A binder for this site must fit a chemically mixed surface, where strands and loops place aromatic rings among charged side chains. It has to cover the rings without burying charges that have no partner. The target is the Phage-Barnase-EndoU-ColicinE5/D-RelE like nuclease 3 domain-containing protein of Desulfoscipio geothermicus, possibly a single domain of it, and the binder is a helical minibinder of 94 residues. Every structure and every verdict on binding here is computed, not measured.

Target sequence: MATSETISINGHSVDVLMEARRYPGTIFKWGYWKFSDEPDNCYRSLGDPYSGRGAAKQIRHDVERQVRQTLHNPTLFARKSLIGAIVQYEGSKYMVKALDSMYLVMAVDINNGSIKSLPVSKLHVALQEKLLK

Starting binder: MTKEELNRVIEEAIREMEELAERAEPEARRKLKRFVRRFRRLAEEDAVRNVEEMRRVARRMGEELAFVGVLDSLELQRFFDIAEGVLILIERAR

The predicted pose of the binder on its target:
Amino acid sequence: MATSETISINGHSVDVLMEARRYPGTIFKWGYWKFSDEPDNCYRSLGDPYSGRGAAKQIRHDVERQVRQTLHNPTLFARKSLIGAIVQYEGSKYMVKALDSMYLVMAVDINNGSIKSLPVSKLHVALQEKLLK
Amino acid sequence: MTKEELNRVIEEAIREMEELAERAEPEARRKLKRFVRRFRRLAEEDAVRNVEEMRRVARRMGEELAFVGVLDSLELQRFFDIAEGVLILIERAR
Repeated sequence: MATSETISINGHSVDVLMEARRYPGTIFKWGYWKFSDEPDNCYRSLGDPYSGRGAAKQIRHDVERQVRQTLHNPTLFARKSLIGAIVQYEGSKYMVKALDSMYLVMAVDINNGSIKSLPVSKLHVALQEKLLK
Repeated sequence: MTKEELNRVIEEAIREMEELAERAEPEARRKLKRFVRRFRRLAEEDAVRNVEEMRRVARRMGEELAFVGVLDSLELQRFFDIAEGVLILIERAR
């Protein structure tokens, strides 16, 4: 069974999705979240399931913690919004085409078409200015 | 949980994982189906004895999908969350 709710955390609208799965003798609940203005493919899993009374409350608590961590690290905040952005890395400009991982993007050099995996944490000021807005 | 209940949970999870894998992008689909086959084989042999290897297989597949640039989707996250839930239940049955 899945439920969805929208909550406000530090002035940001956040969608929280909870999915319960019943097993003999236990109910596991998984939590997922995204900022409300992000596409539905941007949900982040909290990982391990929660069980017992208060699982929903614990999910909300951990969503709040992850949202605050993400807001304090703008690169993580805008990770899925990077697709289509023009970024500068080591003197060259790239268009981000996809996310390779939490820490890497696949990008194409706009001048010569070379494809590279770029570390998100080292992308240039123009990207950081976009993320901080 | 009885051994029979655990085996039913595992089989149901594997079927759901197969359904999720069929909806994935072609490159991810092939890898996810290979993972499900390995996961099923280890579980059918002896899920309790093999739980650590099954956990390693799941971790390795997650790393492979991240490396090839497959976008994180809710369906892909659900796939690995189902696998994790089953692994927890197997560990509790030891």

Each round alters the baseline, the best design up to that point.

## Round 1: Ile88Phe

Ile88Phe, in binder helix 4, gives a much poorer predicted binder. Ile88 rests against target Phe28 and Pro49, and a rigid ring may not fit the same space. The variant cannot be placed reliably on the target, so this remains an inference. The starting design stays the baseline.

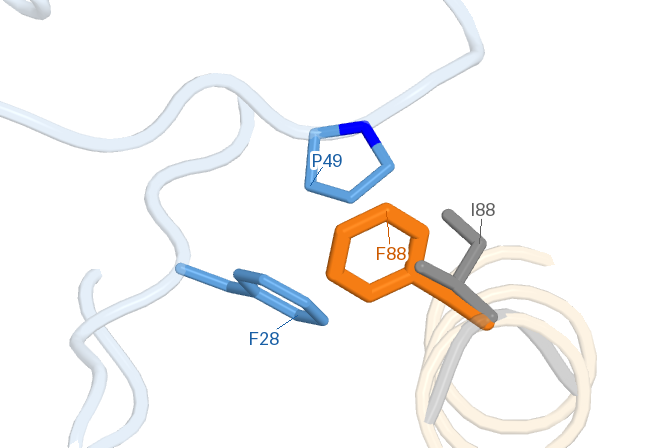
Ile88Phe is overlaid on the earlier pose, with the old side chain gray, the new one orange, and target Phe28 and Pro49 blue. In every panel, a dashed line is a polar contact in that particular model; the text follows the consensus of the predictions, so the two can differ.

## Round 2: Glu16Asp/Ala66Glu/Asp81Tyr

Glu16Asp/Ala66Glu/Asp81Tyr brings a large predicted loss and is discarded. In the baseline, Glu16 forms a salt bridge with target Arg21, Ala66 grazes target Asp100, and Asp81 lies against target Trp30 and Tyr32, hydrogen bonding to the latter. The variant has no dependable pose. A shortened reach, charge repulsion or crowding could each be responsible.

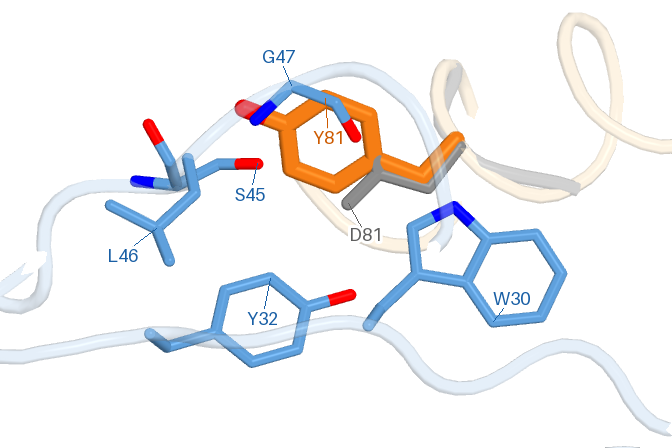
Asp81Tyr is overlaid on the earlier pose near target Trp30, Tyr32 and Ser45.

## Round 3: Glu63Tyr/Glu64Tyr/Gln77Lys

Glu63Tyr/Glu64Tyr/Gln77Lys yields a large predicted gain and becomes the baseline. Neither helix 3 glutamate had a lasting contact. Tyr63 now meets target Ile115, while Tyr64 remains free. Gln77 hydrogen bonded to the backbone of target Tyr43 and Ser45; lysine keeps the Tyr43 bond and leans on Ser45.

The binder also shifts, bringing Phe67 onto target Gly113, Arg78 onto target Tyr32, and Asp81 into a backbone hydrogen bond with target Trp30. Broader coverage plausibly helps, but no single change can take the credit.

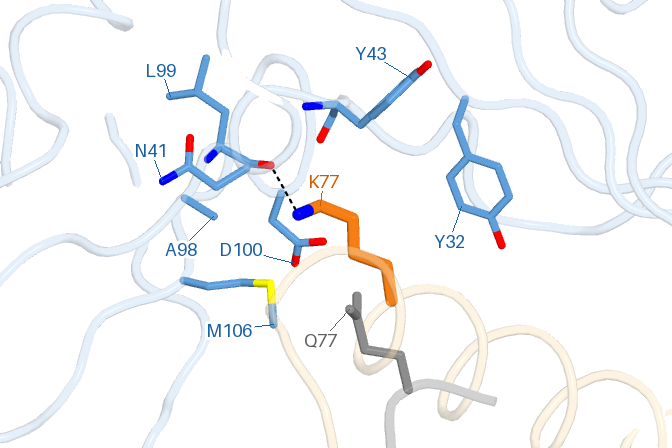
Gln77Lys is shown near target Tyr43, Leu99, Asp100 and Met106, with the old binder overlaid on the new pose.

## Round 4: Arg78Leu

Arg78Leu, in helix 4, is a poorer predicted binder and is set aside. Leucine still touches target Glu19 but gives up arginine's salt bridge to it and the contact with target Tyr32. The pose moves, trading contacts elsewhere. A nonpolar side chain seems an inadequate partner for this carboxylate.

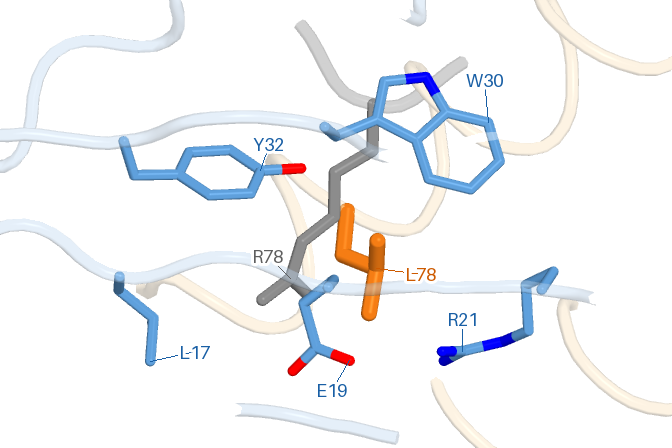
Arg78Leu appears with target Glu19, Arg21 and Tyr32.

## Round 5: Arg92Lys

Arg92Lys produces a predicted loss, so arginine stays. Near the end of helix 4, Arg92 lies against target Phe28, whereas lysine finds no stable contact. Both are positive, which suggests that arginine's reach or its flat guanidinium group suits the ring.

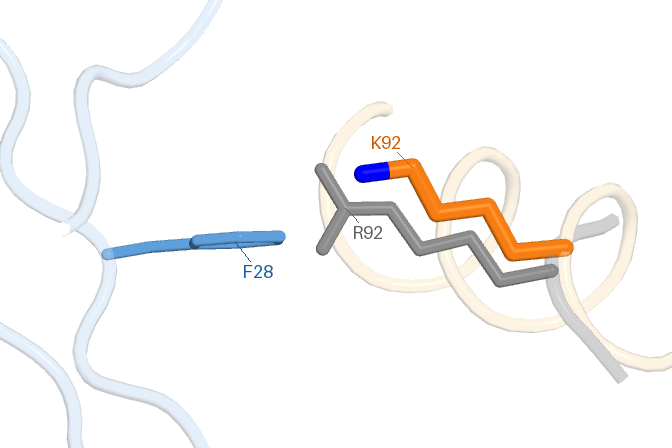
Arg92Lys is drawn beside target Phe28.

## Round 6: Asp81Asn

Asp81Asn makes a better predicted binder and is carried forward. This helix 4 residue keeps its packing and backbone hydrogen bond with target Trp30 and its hydrogen bonds to target Tyr32 and Ser45, losing only the packing against Tyr32. The likely benefit is that a neutral amide costs less to withdraw from water than a carboxylate while making similar bonds.

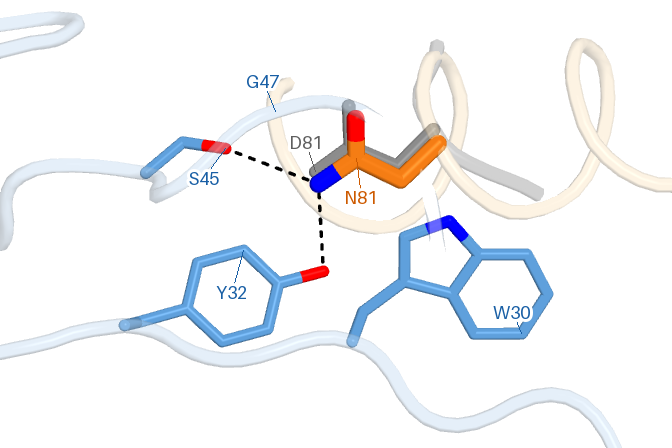
Asp81Asn sits among target Trp30, Tyr32, Ser45 and Gly47.

## Round 7: Leu74Gly

With Leu74Gly the predicted loss is large, and the baseline stands. Leucine covers target Leu17 and Tyr43, which glycine cannot reach, and binder Lys77 also loses touch with target Met106. Besides uncovering a hydrophobic patch, glycine may loosen the start of helix 4.

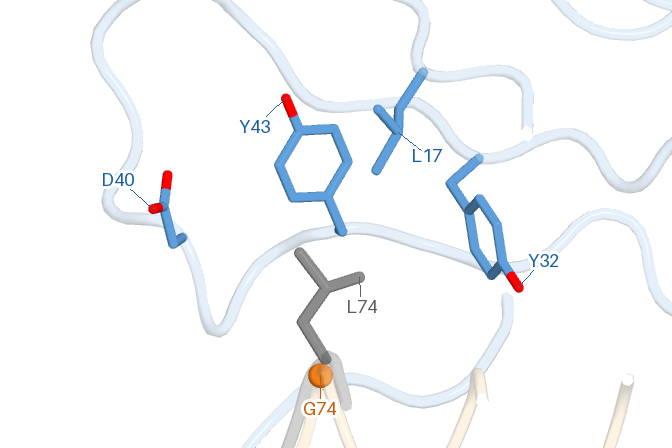
Leu74Gly is shown with target Leu17, Tyr32 and Tyr43.

## Round 8: Glu12Pro

Glu12Pro is a much poorer predicted binder and is dropped. Neither residue holds a contact with the target, but proline lacks the backbone NH that a helix needs and probably distorts helix 1. The pose shifts, with binder Met1 and Glu5 leaving target Pro24 and binder Val9 leaving target Tyr23. New contacts from binder Ala13 and Glu16 apparently do not compensate.

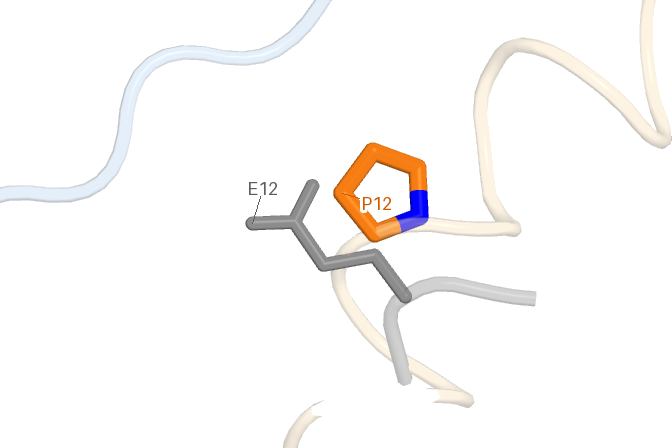
Glu12Pro is shown with the old binder overlaid on the new pose and no target residue close enough to draw.

## Round 9: Leu89Phe

Leu89Phe causes a large predicted loss and is not kept. Leu89, in helix 4, nestles against target Tyr23 and Phe28. Phenylalanine also reaches target Pro24 and Thr26, but binder Met1 loses Pro24, and binder Asn81 loses its backbone hydrogen bond with target Trp30. The ring may gain local contact at the expense of the wider fit.

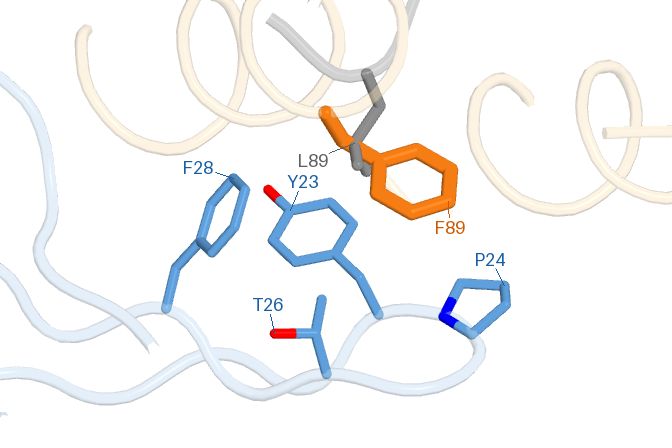
Leu89Phe appears with target Tyr23, Pro24, Thr26 and Phe28.

## Round 10: Leu89Arg

Leu89Arg gives a far poorer predicted binder, leaving the baseline intact. Arginine retains contact with target Tyr23 and Phe28 and hydrogen bonds to the backbone of target Pro24. Binder Ile82 gains a backbone hydrogen bond with target Tyr23, while binder Tyr63 parts from target Lys116. The new bonds may not repay the cost of confining a charge where leucine fits.

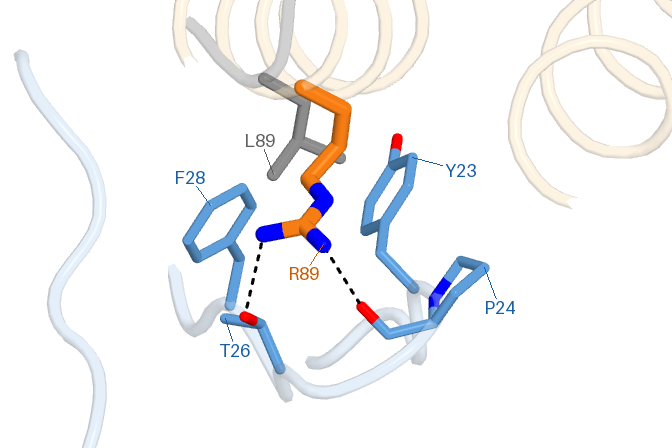
Leu89Arg is drawn near target Tyr23, Pro24 and Phe28.

## Round 11: Val9Phe

Val9Phe, in helix 1, leads to a large predicted loss and is rejected. Both side chains touch target Tyr23 and Pro24, and elsewhere binder Tyr63 loses target Lys116. The contacts explain little, though the ring may be too bulky here.

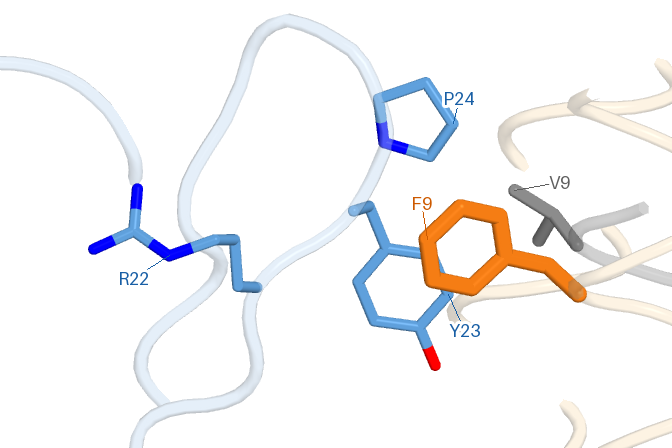
Val9Phe is shown beside target Arg22, Tyr23 and Pro24.

## Round 12: Leu89Trp

Leu89Trp is a poorer predicted binder, so leucine remains. Tryptophan keeps target Tyr23 and Phe28 and adds packing against target Pro24 and a hydrogen bond to its backbone. Binder Met1 loses Pro24, and binder Asn81 exchanges its backbone hydrogen bond with target Trp30 for another bond to that residue. Tryptophan costs less than the smaller phenylalanine, so shape and polarity probably matter alongside volume.

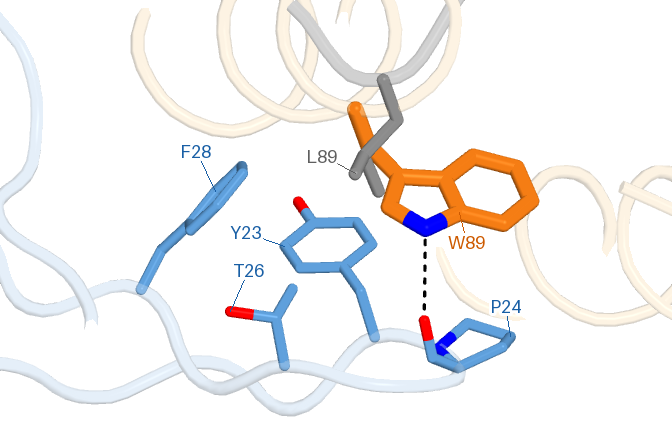
Leu89Trp appears with target Tyr23, Pro24 and Phe28.

## Round 13: Arg78Ile

Arg78Ile results in a large predicted loss and is discarded. Like leucine, isoleucine touches target Glu19 without a salt bridge and misses target Tyr32. The binder shifts, and its Tyr63 and Phe67 lose their hold on target Ile115, Lys116 and Gly113. Both changes at position 78 suggest that arginine helps set the pose.

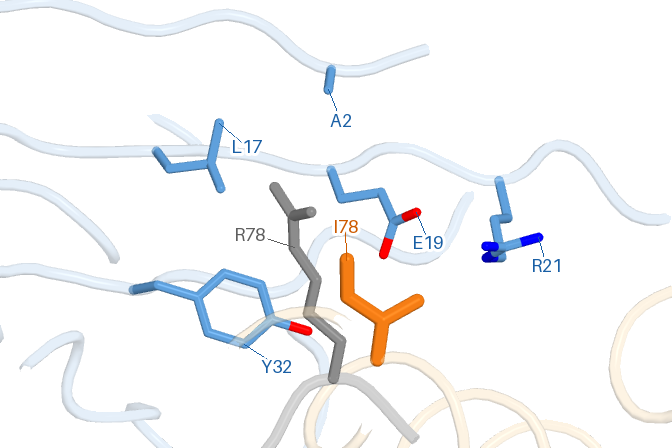
Arg78Ile is drawn with target Leu17, Glu19, Arg21 and Tyr32.

## Round 14: Glu91Arg

Glu91Arg delivers a predicted gain and joins the baseline. Neither side chain at this helix 4 position steadily touches the target, so contacts do not explain the result. The charge reversal might improve longer-range electrostatics or the binder's own stability.

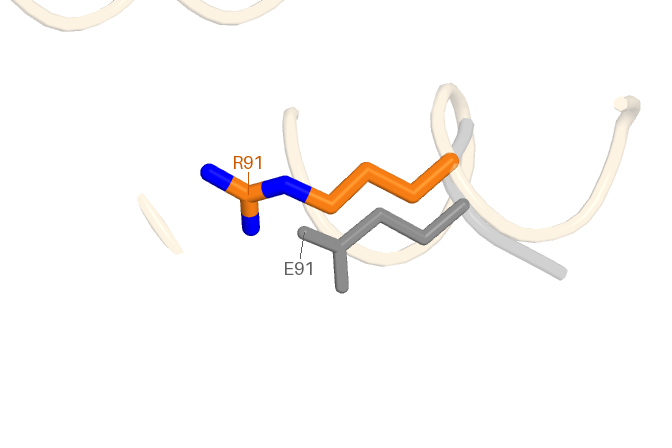
Glu91Arg is shown with no target residue near enough to draw.

## Round 15: Leu89Phe

Leu89Phe, now made alongside Arg91, gives a predicted loss and is left out. This time the ring touches target Tyr23 and Pro24 but forfeits Phe28, while binder Val86 gains contact with Tyr23. The penalty is milder than in round 9, yet leucine again appears to fit better.

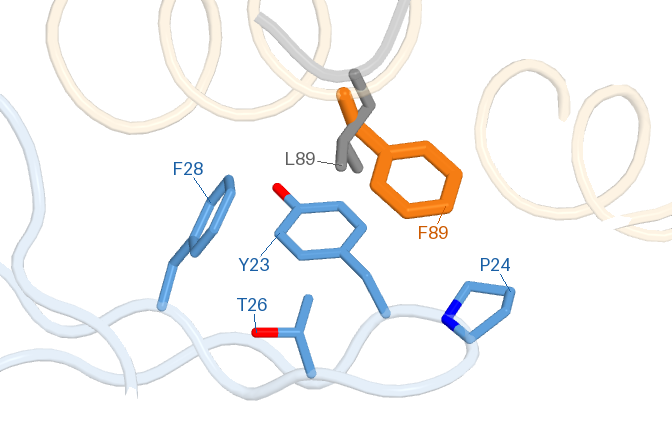
Leu89Phe is shown among target Tyr23, Pro24, Thr26 and Phe28.

## Round 16: Lys77Ala

Lys77Ala leaves predicted binding essentially unchanged, and the baseline keeps lysine. Lys77 lies along target Tyr43, Asp100 and Met106 and hydrogen bonds to the backbone of target Leu99. Alanine only brushes target Tyr32 and Met106. Lysine's contacts may barely repay the cost of ordering a flexible chain, or alanine's preference for helices may offset their loss.

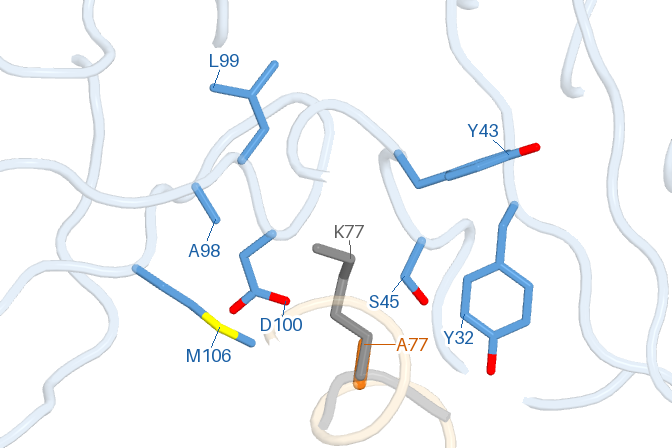
Lys77Ala appears with target Tyr32, Tyr43, Leu99, Asp100 and Met106.

## What the target asks of a binder

The best design comes from round 14 and carries Glu63Tyr/Glu64Tyr/Gln77Lys/Asp81Asn/Glu91Arg. It is a much better predicted binder than the start, with a confidently modelled interface.

Final binder: MTKEELNRVIEEAIREMEELAERAEPEARRKLKRFVRRFRRLAEEDAVRNVEEMRRVARRMGYYLAFVGVLDSLELKRFFNIAEGVLILIRRAR

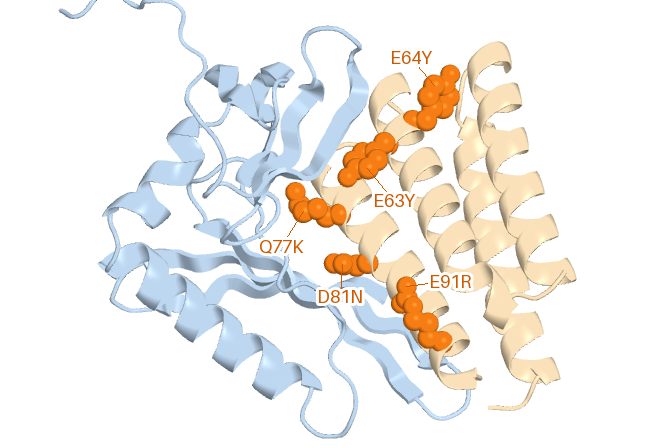
The final complex shows the target in pale blue, the binder in pale orange, and side chains that differ from the start as orange spheres.

The predictions favor an interface carried by binder helix 4. Aliphatic side chains suit its hydrophobic contacts: Leu74 on target Leu17, Tyr32 and Tyr43, Ile88 on target Phe28 and Pro49, and Leu89 on target Tyr23 and Phe28. Arginine is preferred at 78, paired with target Glu19, and at 92, against target Phe28. Position 81 does best with a neutral amide bonding to target Trp30, Tyr32 and Ser45. Position 77 tolerates alanine, and 91 favors arginine over glutamate without a steady contact.

On the flanks, the models favor a compact valine at binder position 9, against target Tyr23. The best design also lays Tyr63 and Phe67 on target Ile115, Lys116 and Gly113, though their separate worth is untested. The predictions argue against aromatic rings at binder positions 9, 88 and 89, arginine at 89, aliphatic residues at 78, lysine at 92, glycine at 74 and proline at 12.